Designing a minibinder against a bacterial YceI family protein

Target, the YceI family protein: MSLVDSSISPRTSRFITVDVFTSGYRAVGKVGVTSHGAMGMMNDSTHSSLDMNDARMARLLMPTKLVDHFEVIRMMKKQVHAMCLSRQEDLGPHAIVRGGYLSTVEHKIRLTTQMFEIEGVMELPGRFDFTALITEGTREFIPIFNATLTAILIPNLKVESAGILINRKTVDIMALLTHRVKPES

Starting minibinder: MIRDILKVDEDEIDDPDENGSALAALAFAISADDEAVLITSDGKEYKFTLDGNTLSFKSDDGEEFEIELDL

In silico complex, binder last:
Amino acid sequence: MSLVDSSISPRTSRFITVDVFTSGYRAVGKVGVTSHGAMGMMNDSTHSSLDMNDARMARLLMPTKLVDHFEVIRMMKKQVHAMCLSRQEDLGPHAIVRGGYLSTVEHKIRLTTQMFEIEGVMELPGRFDFTALITEGTREFIPIFNATLTAILIPNLKVESAGILINRKTVDIMALLTHRVKPES
Amino acid sequence: MIRDILKVDEDEIDDPDENGSALAALAFAISADDEAVLITSDGKEYKFTLDGNTLSFKSDDGEEFEIELDL
Repeated sequence: MSLVDSSISPRTSRFITVDVFTSGYRAVGKVGVTSHGAMGMMNDSTHSSLDMNDARMARLLMPTKLVDHFEVIRMMKKQVHAMCLSRQEDLGPHAIVRGGYLSTVEHKIRLTTQMFEIEGVMELPGRFDFTALITEGTREFIPIFNATLTAILIPNLKVESAGILINRKTVDIMALLTHRVKPES
Repeated sequence: MIRDILKVDEDEIDDPDENGSALAALAFAISADDEAVLITSDGKEYKFTLDGNTLSFKSDDGEEFEIELDL
């Protein structure tokens, strides 16, 4: 029998501050990431949950009445709709998918889940392909850059973030902002 | 940085019946060390602090008021 293998628990290289949104709650705290950042942590198929340290959580509709503070909480990744990051580099070194050495193309997008509206930028090696990213993609969480999030039930409150990781399985609507039809004034 | 922005009409800033859930969400953001601002329809920006259940607002020109939240 060997000693506990350190490869069983990924080594945390740093802690990052995140806001996590589920269907009913907002949680804010610190999560440990490896050198692969938040993208690596959230898309690691060997773990179904994440730990958030020094976590504050509240209901979306009445956040001040049920504010809880825990030294650590555990969250099921599949129940997360969105994770907002303080800095774009917190996503990790592989957040942008590259097709070789070429630069990416920016796509301004709007998406929704049942609880949230998000606008921002996806950086992709080529044209936007909804099926490849959302319906048949292999990454559970996809990055939206320079993004805003709005809880549908509190529409005048916007949360700005340099990068938001979206659970692709919670997305119900997605559109390119360049396809928006201008209304007659 | 993660930043909460609340937009309200300038004559409804201190009306908790009109903006209760949004103000409570803003107070939560501040208590969790997010940046937070309130911007009125006329573009005036307020910085605020939270002390217990009291949310205090201060504009650049020194106008101040407080709202008690129900915790």

All structures and binding outcomes described here came from computational prediction, and none was measured.

The first design changed the starting binder, the initial parent, by Ile2→Ser/Arg3→Ser. In the binder's first strand, Ile2 had packed against target Val18, Asp19, Cys84, Leu85 and Ser86, while Arg3 had formed a backbone hydrogen bond and a salt bridge with target Glu160. Computed binding went down sharply, and no reliable complex emerged. Serine probably lacked both the nonpolar bulk and the charge these sites had used.

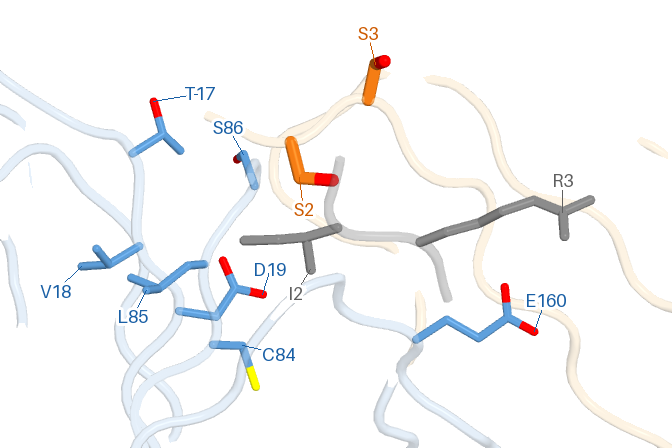
Ile2→Ser/Arg3→Ser overlaid on the parent's pose near target Cys84 and Glu160, with old side chains gray, new ones orange and target residues blue. Throughout, dashed lines are the polar contacts of just the one model drawn; the discussion ignores those that don't recur across predictions.

Next came Val8→Asp/Ala32→Glu. Val8 had only grazed target Asn156, and Ala32, in the binder's first helix, had rested on target Val28. The pair was predicted to be strongly deleterious, leaving the binding mode uncertain. A carboxylate against nonpolar Val28 may have been costly, as may aspartate, a poor strand former, at position 8.

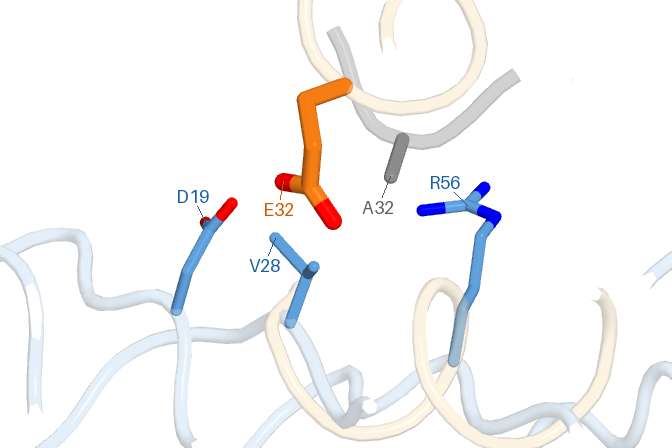
Ala32→Glu overlaid on the parent's pose, with target Asp19, Val28 and Arg56.

In Asp4→Tyr/Ser31→Thr, the original aspartate had formed a salt bridge with target Arg26 while lying near the like-charged target Asp19. The helical Ser31 had made a hydrogen bond involving backbone with target Arg56. These mutations were expected to hurt, and the binder could not be placed with confidence. Losing the salt bridge was one plausible cause, and a β-branched residue in the helix another.

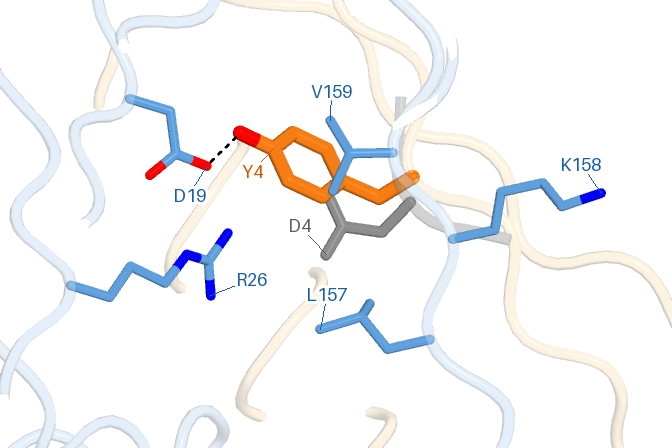
Asp4→Tyr with target Asp19, Arg26 and Leu157 to Val159.

Ile5→Arg/Ser31→Phe changed the same serine along with Ile5, which had paired its backbone with target Lys158 and packed on target Glu160. The design was predicted to weaken binding and gave no dependable pose. Arginine may have been repelled by Lys158, or phenylalanine may have been too large for the space beside Arg56.

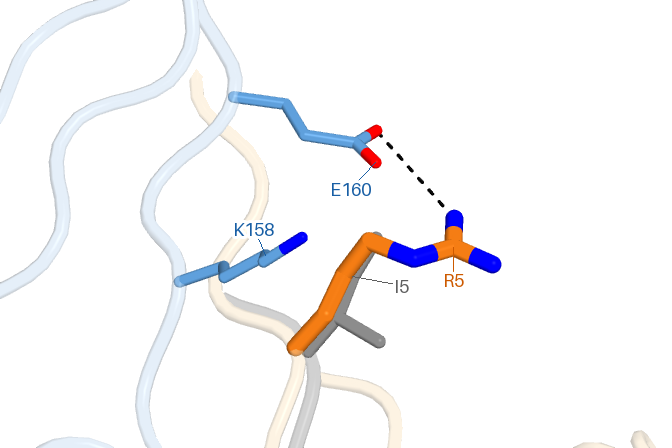
Ile5→Arg with target Lys158 and Glu160.

Lys7→Tyr/Asp34→Arg altered two charged residues. Lys7 had hydrogen-bonded through backbone to target Asn156 and sat near target Lys158. Asp34, in a loop, had formed a salt bridge with target Arg26 and sat near target Asp19. Computed binding went up, and this design became the parent. Tyr7 kept the hydrogen bonds and packed on Lys158. Arg34 packed against Asp19, formed a salt bridge with it and hydrogen-bonded to the backbone of target Val18, while the binder's Asp4 no longer crowded Asp19. Relief of like-charge repulsion likely helped, though the two mutations' shares could not be separated.

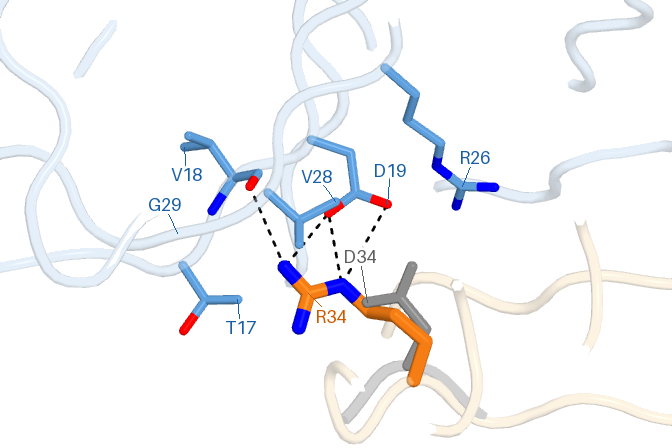
Asp34→Arg with target Val18, Asp19 and Arg26.

Ile2→Val/Pro16→Leu shortened the side chain lying against target Val18, Asp19 and Cys84 to Ser86, and replaced a loop proline that had no consistent target contact. This was expected to enhance affinity greatly, and both mutations were carried forward. Val2 packed only on Asp19 and Cys84, Leu16 made no lasting contact, and Arg34 lost its hydrogen bond to Val18. The contacts did not explain the gain, which might have reflected a better-seated strand or a changed loop.

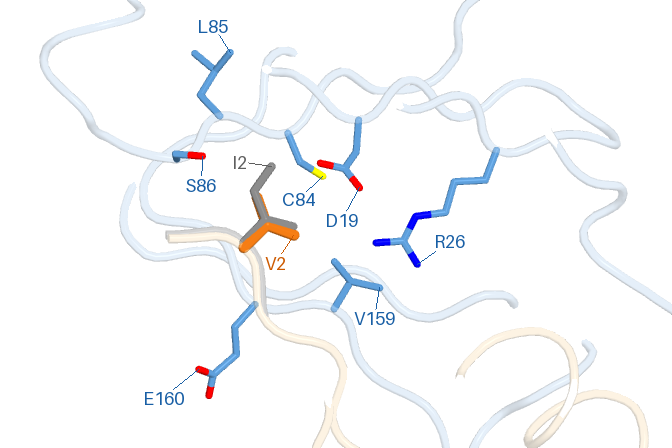
Ile2→Val with target Asp19, Cys84, Leu85 and Ser86.

The following design was Asp4→Leu/Phe28→Asn. Asp4 had paired with target Arg26, and the helical Phe28 had nestled among target Arg26, Val28, Arg56, Met57, Ala58 and Val67. A large drop in binding was predicted, with no trustworthy complex. Small, polar asparagine probably could not fill the aromatic ring's site, and leucine could not sustain the salt bridge.

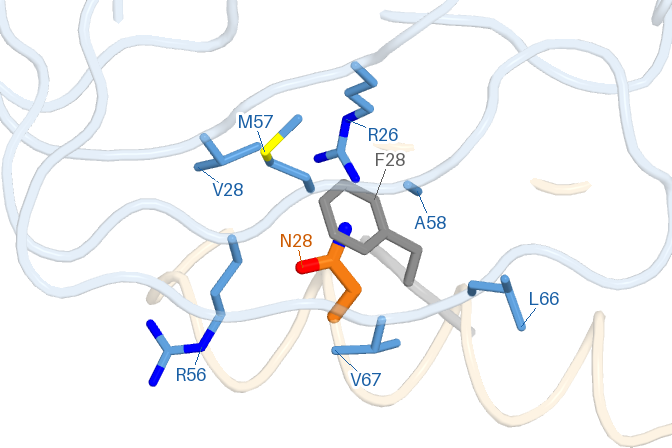
Phe28→Asn with target Arg26, Val28, Arg56 to Ala58 and Val67.

Ile5→Ser/Leu6→Glu changed neighbors in the first strand, where Ile5 had met target Lys158 and Glu160, and Leu6 had packed on target Asn156 and Leu157. The mutations were expected to reduce affinity severely, and the pose was unresolved. Polar side chains likely gave up the packing that supported the strand pairing.

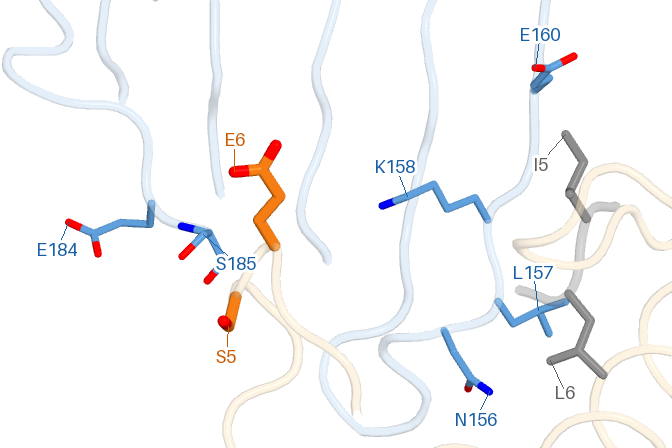
Ile5→Ser/Leu6→Glu overlaid on the parent's pose, with target Asn156 to Lys158 and Glu160.

In Met1→Asp/Glu64→Val, the methionine had made a backbone hydrogen bond with target Ser86, and Glu64, in the binder's fifth strand, had lacked a stable target contact. The pair was predicted to be beneficial and gave the new parent. Asp1 kept the backbone bond, and Val64 likewise formed no stable contact. The binder's Asn19 gained a hydrogen bond to target Asn156 and its Leu71 packed on target Thr64, while Val2 lost its packing on target Asp19. Valine's strand preference may have steadied the fold, but no direct contact explained the result.

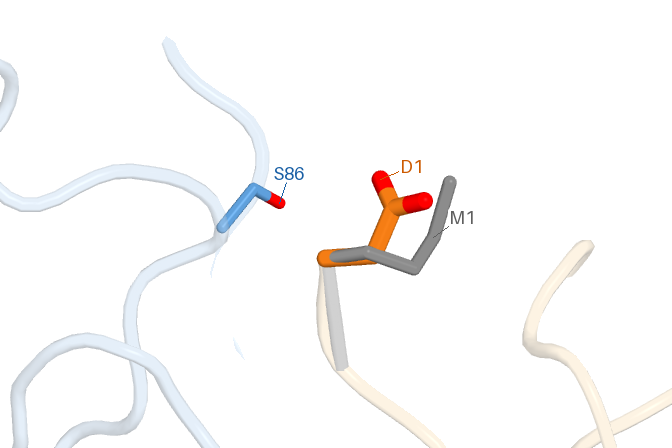
Met1→Asp with target Ser86.

Asp1→Arg/Ser21→Ala/Leu71→Asp followed. Asp1 had bonded to the backbone of target Ser86. The helical Ser21 had hydrogen-bonded to the backbone of target Met62 and packed on target Ile154, and the terminal Leu71 had lain along the target loop from Pro63 to Leu66. Computed binding went down. Arg1 kept the backbone bond and Ala21 kept only the packing, while Asp71 scarcely reached target Lys65. The binder's Asn53 gained a hydrogen bond to Lys65, and its Asn19 lost the one to target Asn156. The missing leucine packing was a likely contributor.

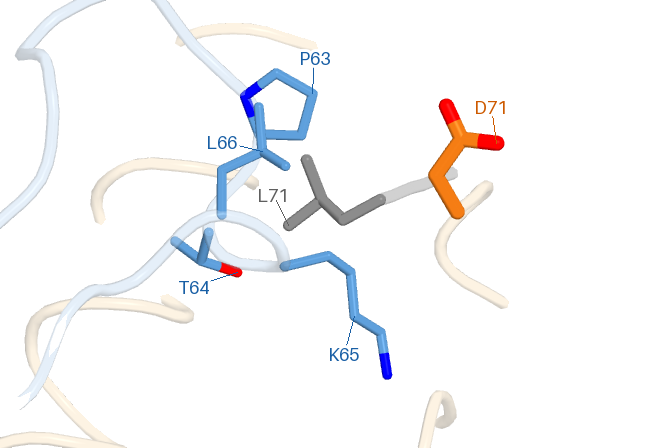
Leu71→Asp with target Pro63, Thr64, Lys65 and Leu66.

Ile5→Val/Ser21→Ala/Phe48→Val revisited Ile5, against target Lys158 and Glu160, and Ser21, against target Met62 and Ile154. Phe48, in the third strand, had made no regular target contact. This combination was predicted to strengthen binding and was adopted as the parent. Val5 preserved isoleucine's contacts, Ala21 still packed on Ile154, and Val48 stayed off the interface. Packing on target Leu157 was gained by the binder's Leu6 and lost by its Leu26, and hydrogen bonds from Asn19 to target Asn156 and from Arg34 to target Ser86 disappeared. The source of the gain was unclear, but Ser21's hydrogen bond appeared dispensable, which pointed to positions 1 or 71 in the preceding design.

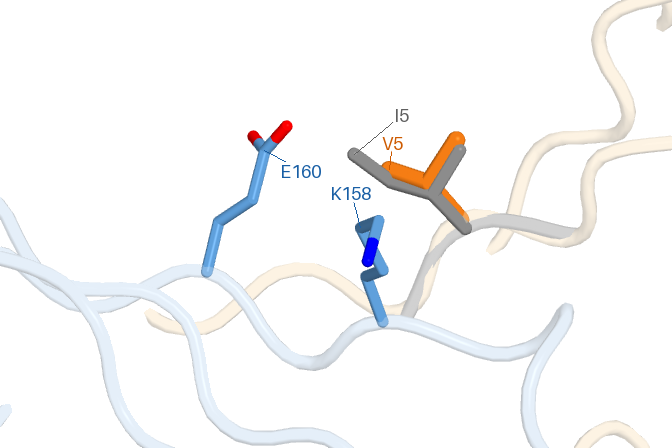
Ile5→Val with target Lys158 and Glu160.

Asp4→Val/Ser56→Thr replaced the salt-bridge partner of target Arg26 and a fourth-strand serine with no persistent target contact. It was expected to hurt. Val4 and the binder's Ala25 packed on target Leu157, while Thr56 stayed off the interface. Ser31 and Arg34 gained hydrogen bonds to target Arg56 and Ser86, respectively, but Ala32 and Leu71 lost their packing on target Arg56 and Leu66. The new contacts apparently did not repay the lost charge pair.

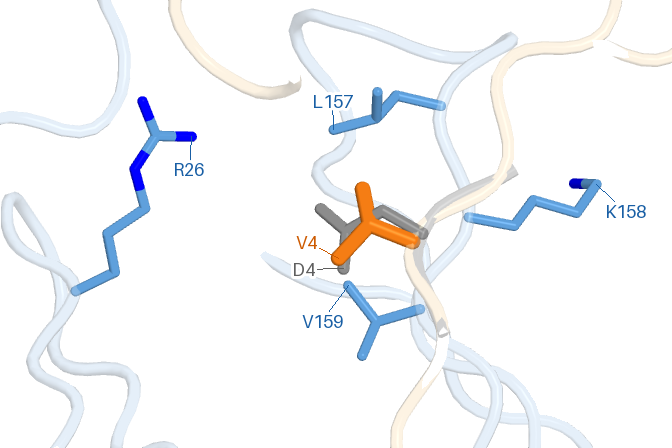
Asp4→Val with target Arg26 and Leu157 to Val159.

Asn19→Gln/Gly20→Lys lay where a binder loop entered the first helix. Asn19 had brushed target Asn156, and Gly20 had made no sustained contact. The change was predicted to be neutral, so the parent was kept. Gln19 hydrogen-bonded to Asn156, Lys20 found no partner, and Ala32 lost its packing on target Arg56. A bond at this edge was perhaps worth little in competition with water.

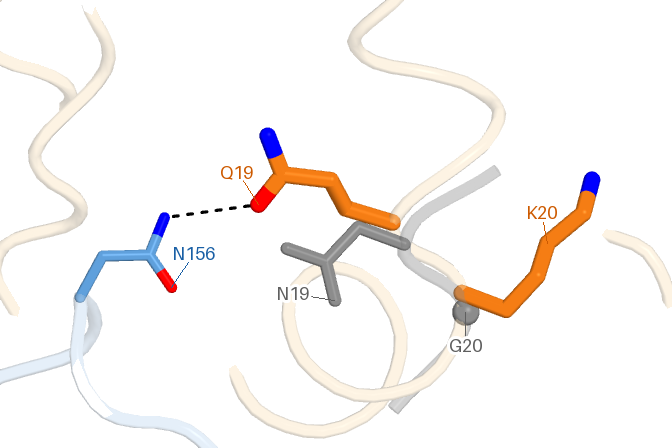
Asn19→Gln/Gly20→Lys with target Asn156.

Asn19→Gln/Ala25→Gly combined the same substitution beside target Asn156 with one at a helical alanine that had lightly touched target Ile154 and Leu157. Computed binding was about unchanged, and the parent again stayed. Gln19 bonded to Asn156, Gly25 skimmed target Arg26 and Leu157, and the binder's Leu71 added packing on target Pro63. Both positions seemed peripheral, though small opposing effects could have canceled.

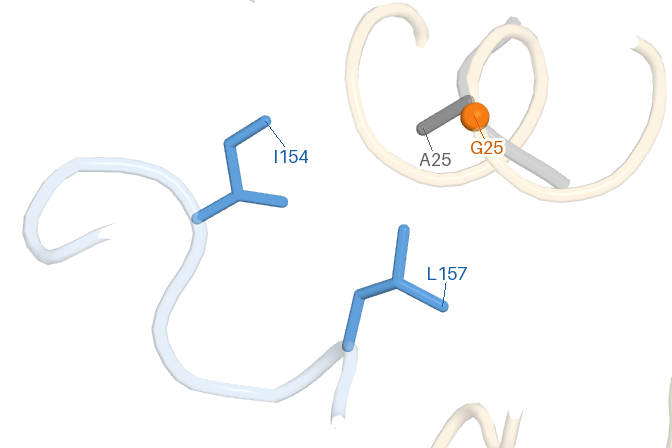
Ala25→Gly with target Ile154 and Leu157.

In Asp4→Val/Asp11→Glu/Asn19→Tyr, Asp4 had paired with target Arg26, Asp11 had been a loop residue without a regular partner, and Asn19 had grazed target Asn156. The design was expected to reduce affinity. Glu11 found no partner and Tyr19 only grazed Asn156. Val4 again packed on target Leu157, with much the same shifts elsewhere as before. Every design lacking Asp4 had lower computed binding, which implicated its salt bridge, although it was never mutated alone.

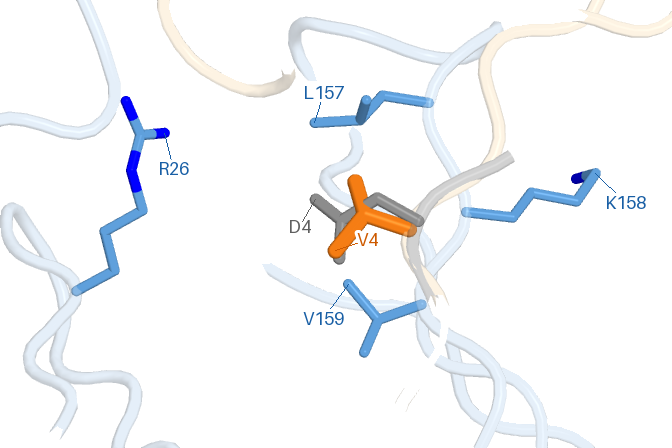
Asp4→Val with target Arg26, Leu157, Lys158 and Val159.

The best design overall carried Met1→Asp/Ile2→Val/Ile5→Val/Lys7→Tyr/Pro16→Leu/Ser21→Ala/Asp34→Arg/Phe48→Val/Glu64→Val. It had a confidently modelled interface and was predicted to bind far more strongly than the starting binder.

Its sequence: DVRDVLYVDEDEIDDLDENGAALAALAFAISADREAVLITSDGKEYKVTLDGNTLSFKSDDGEVFEIELDL

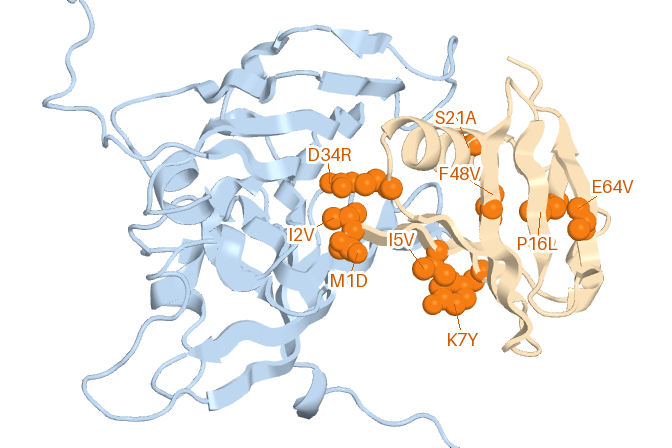
The whole final complex, with the target pale blue, the binder pale orange and side chains that differ from the start as orange spheres.

For this target, the predictions favored a binder strand pairing its backbone with target Asn156, Lys158 and Glu160, and with target Ser86 at its tip. That strand was best served by compact nonpolar valines at positions 2 and 5, leucine at 6 against target Leu157, and tyrosine at 7 against target Lys158. Charges were favored where they complemented the target: Arg3 with target Glu160, Asp4 with target Arg26, and Arg34 with target Asp19. On the helix, the predictions favored aromatic Phe28 in the site around target Val28, Met57, Ala58 and Val67, flanked by small alanines at 21, 24, 27 and 32. The binder's Leu71 added packing on target Leu66.

Designs that replaced Asp4, enlarged Ser31, or put polar or charged residues at positions 2, 5, 6, 28, 32 or 71 were disfavored, and an extra hydrogen bond from position 19 brought no predicted gain. Because mutations were always made in groups, these preferences remained inferences for any single position.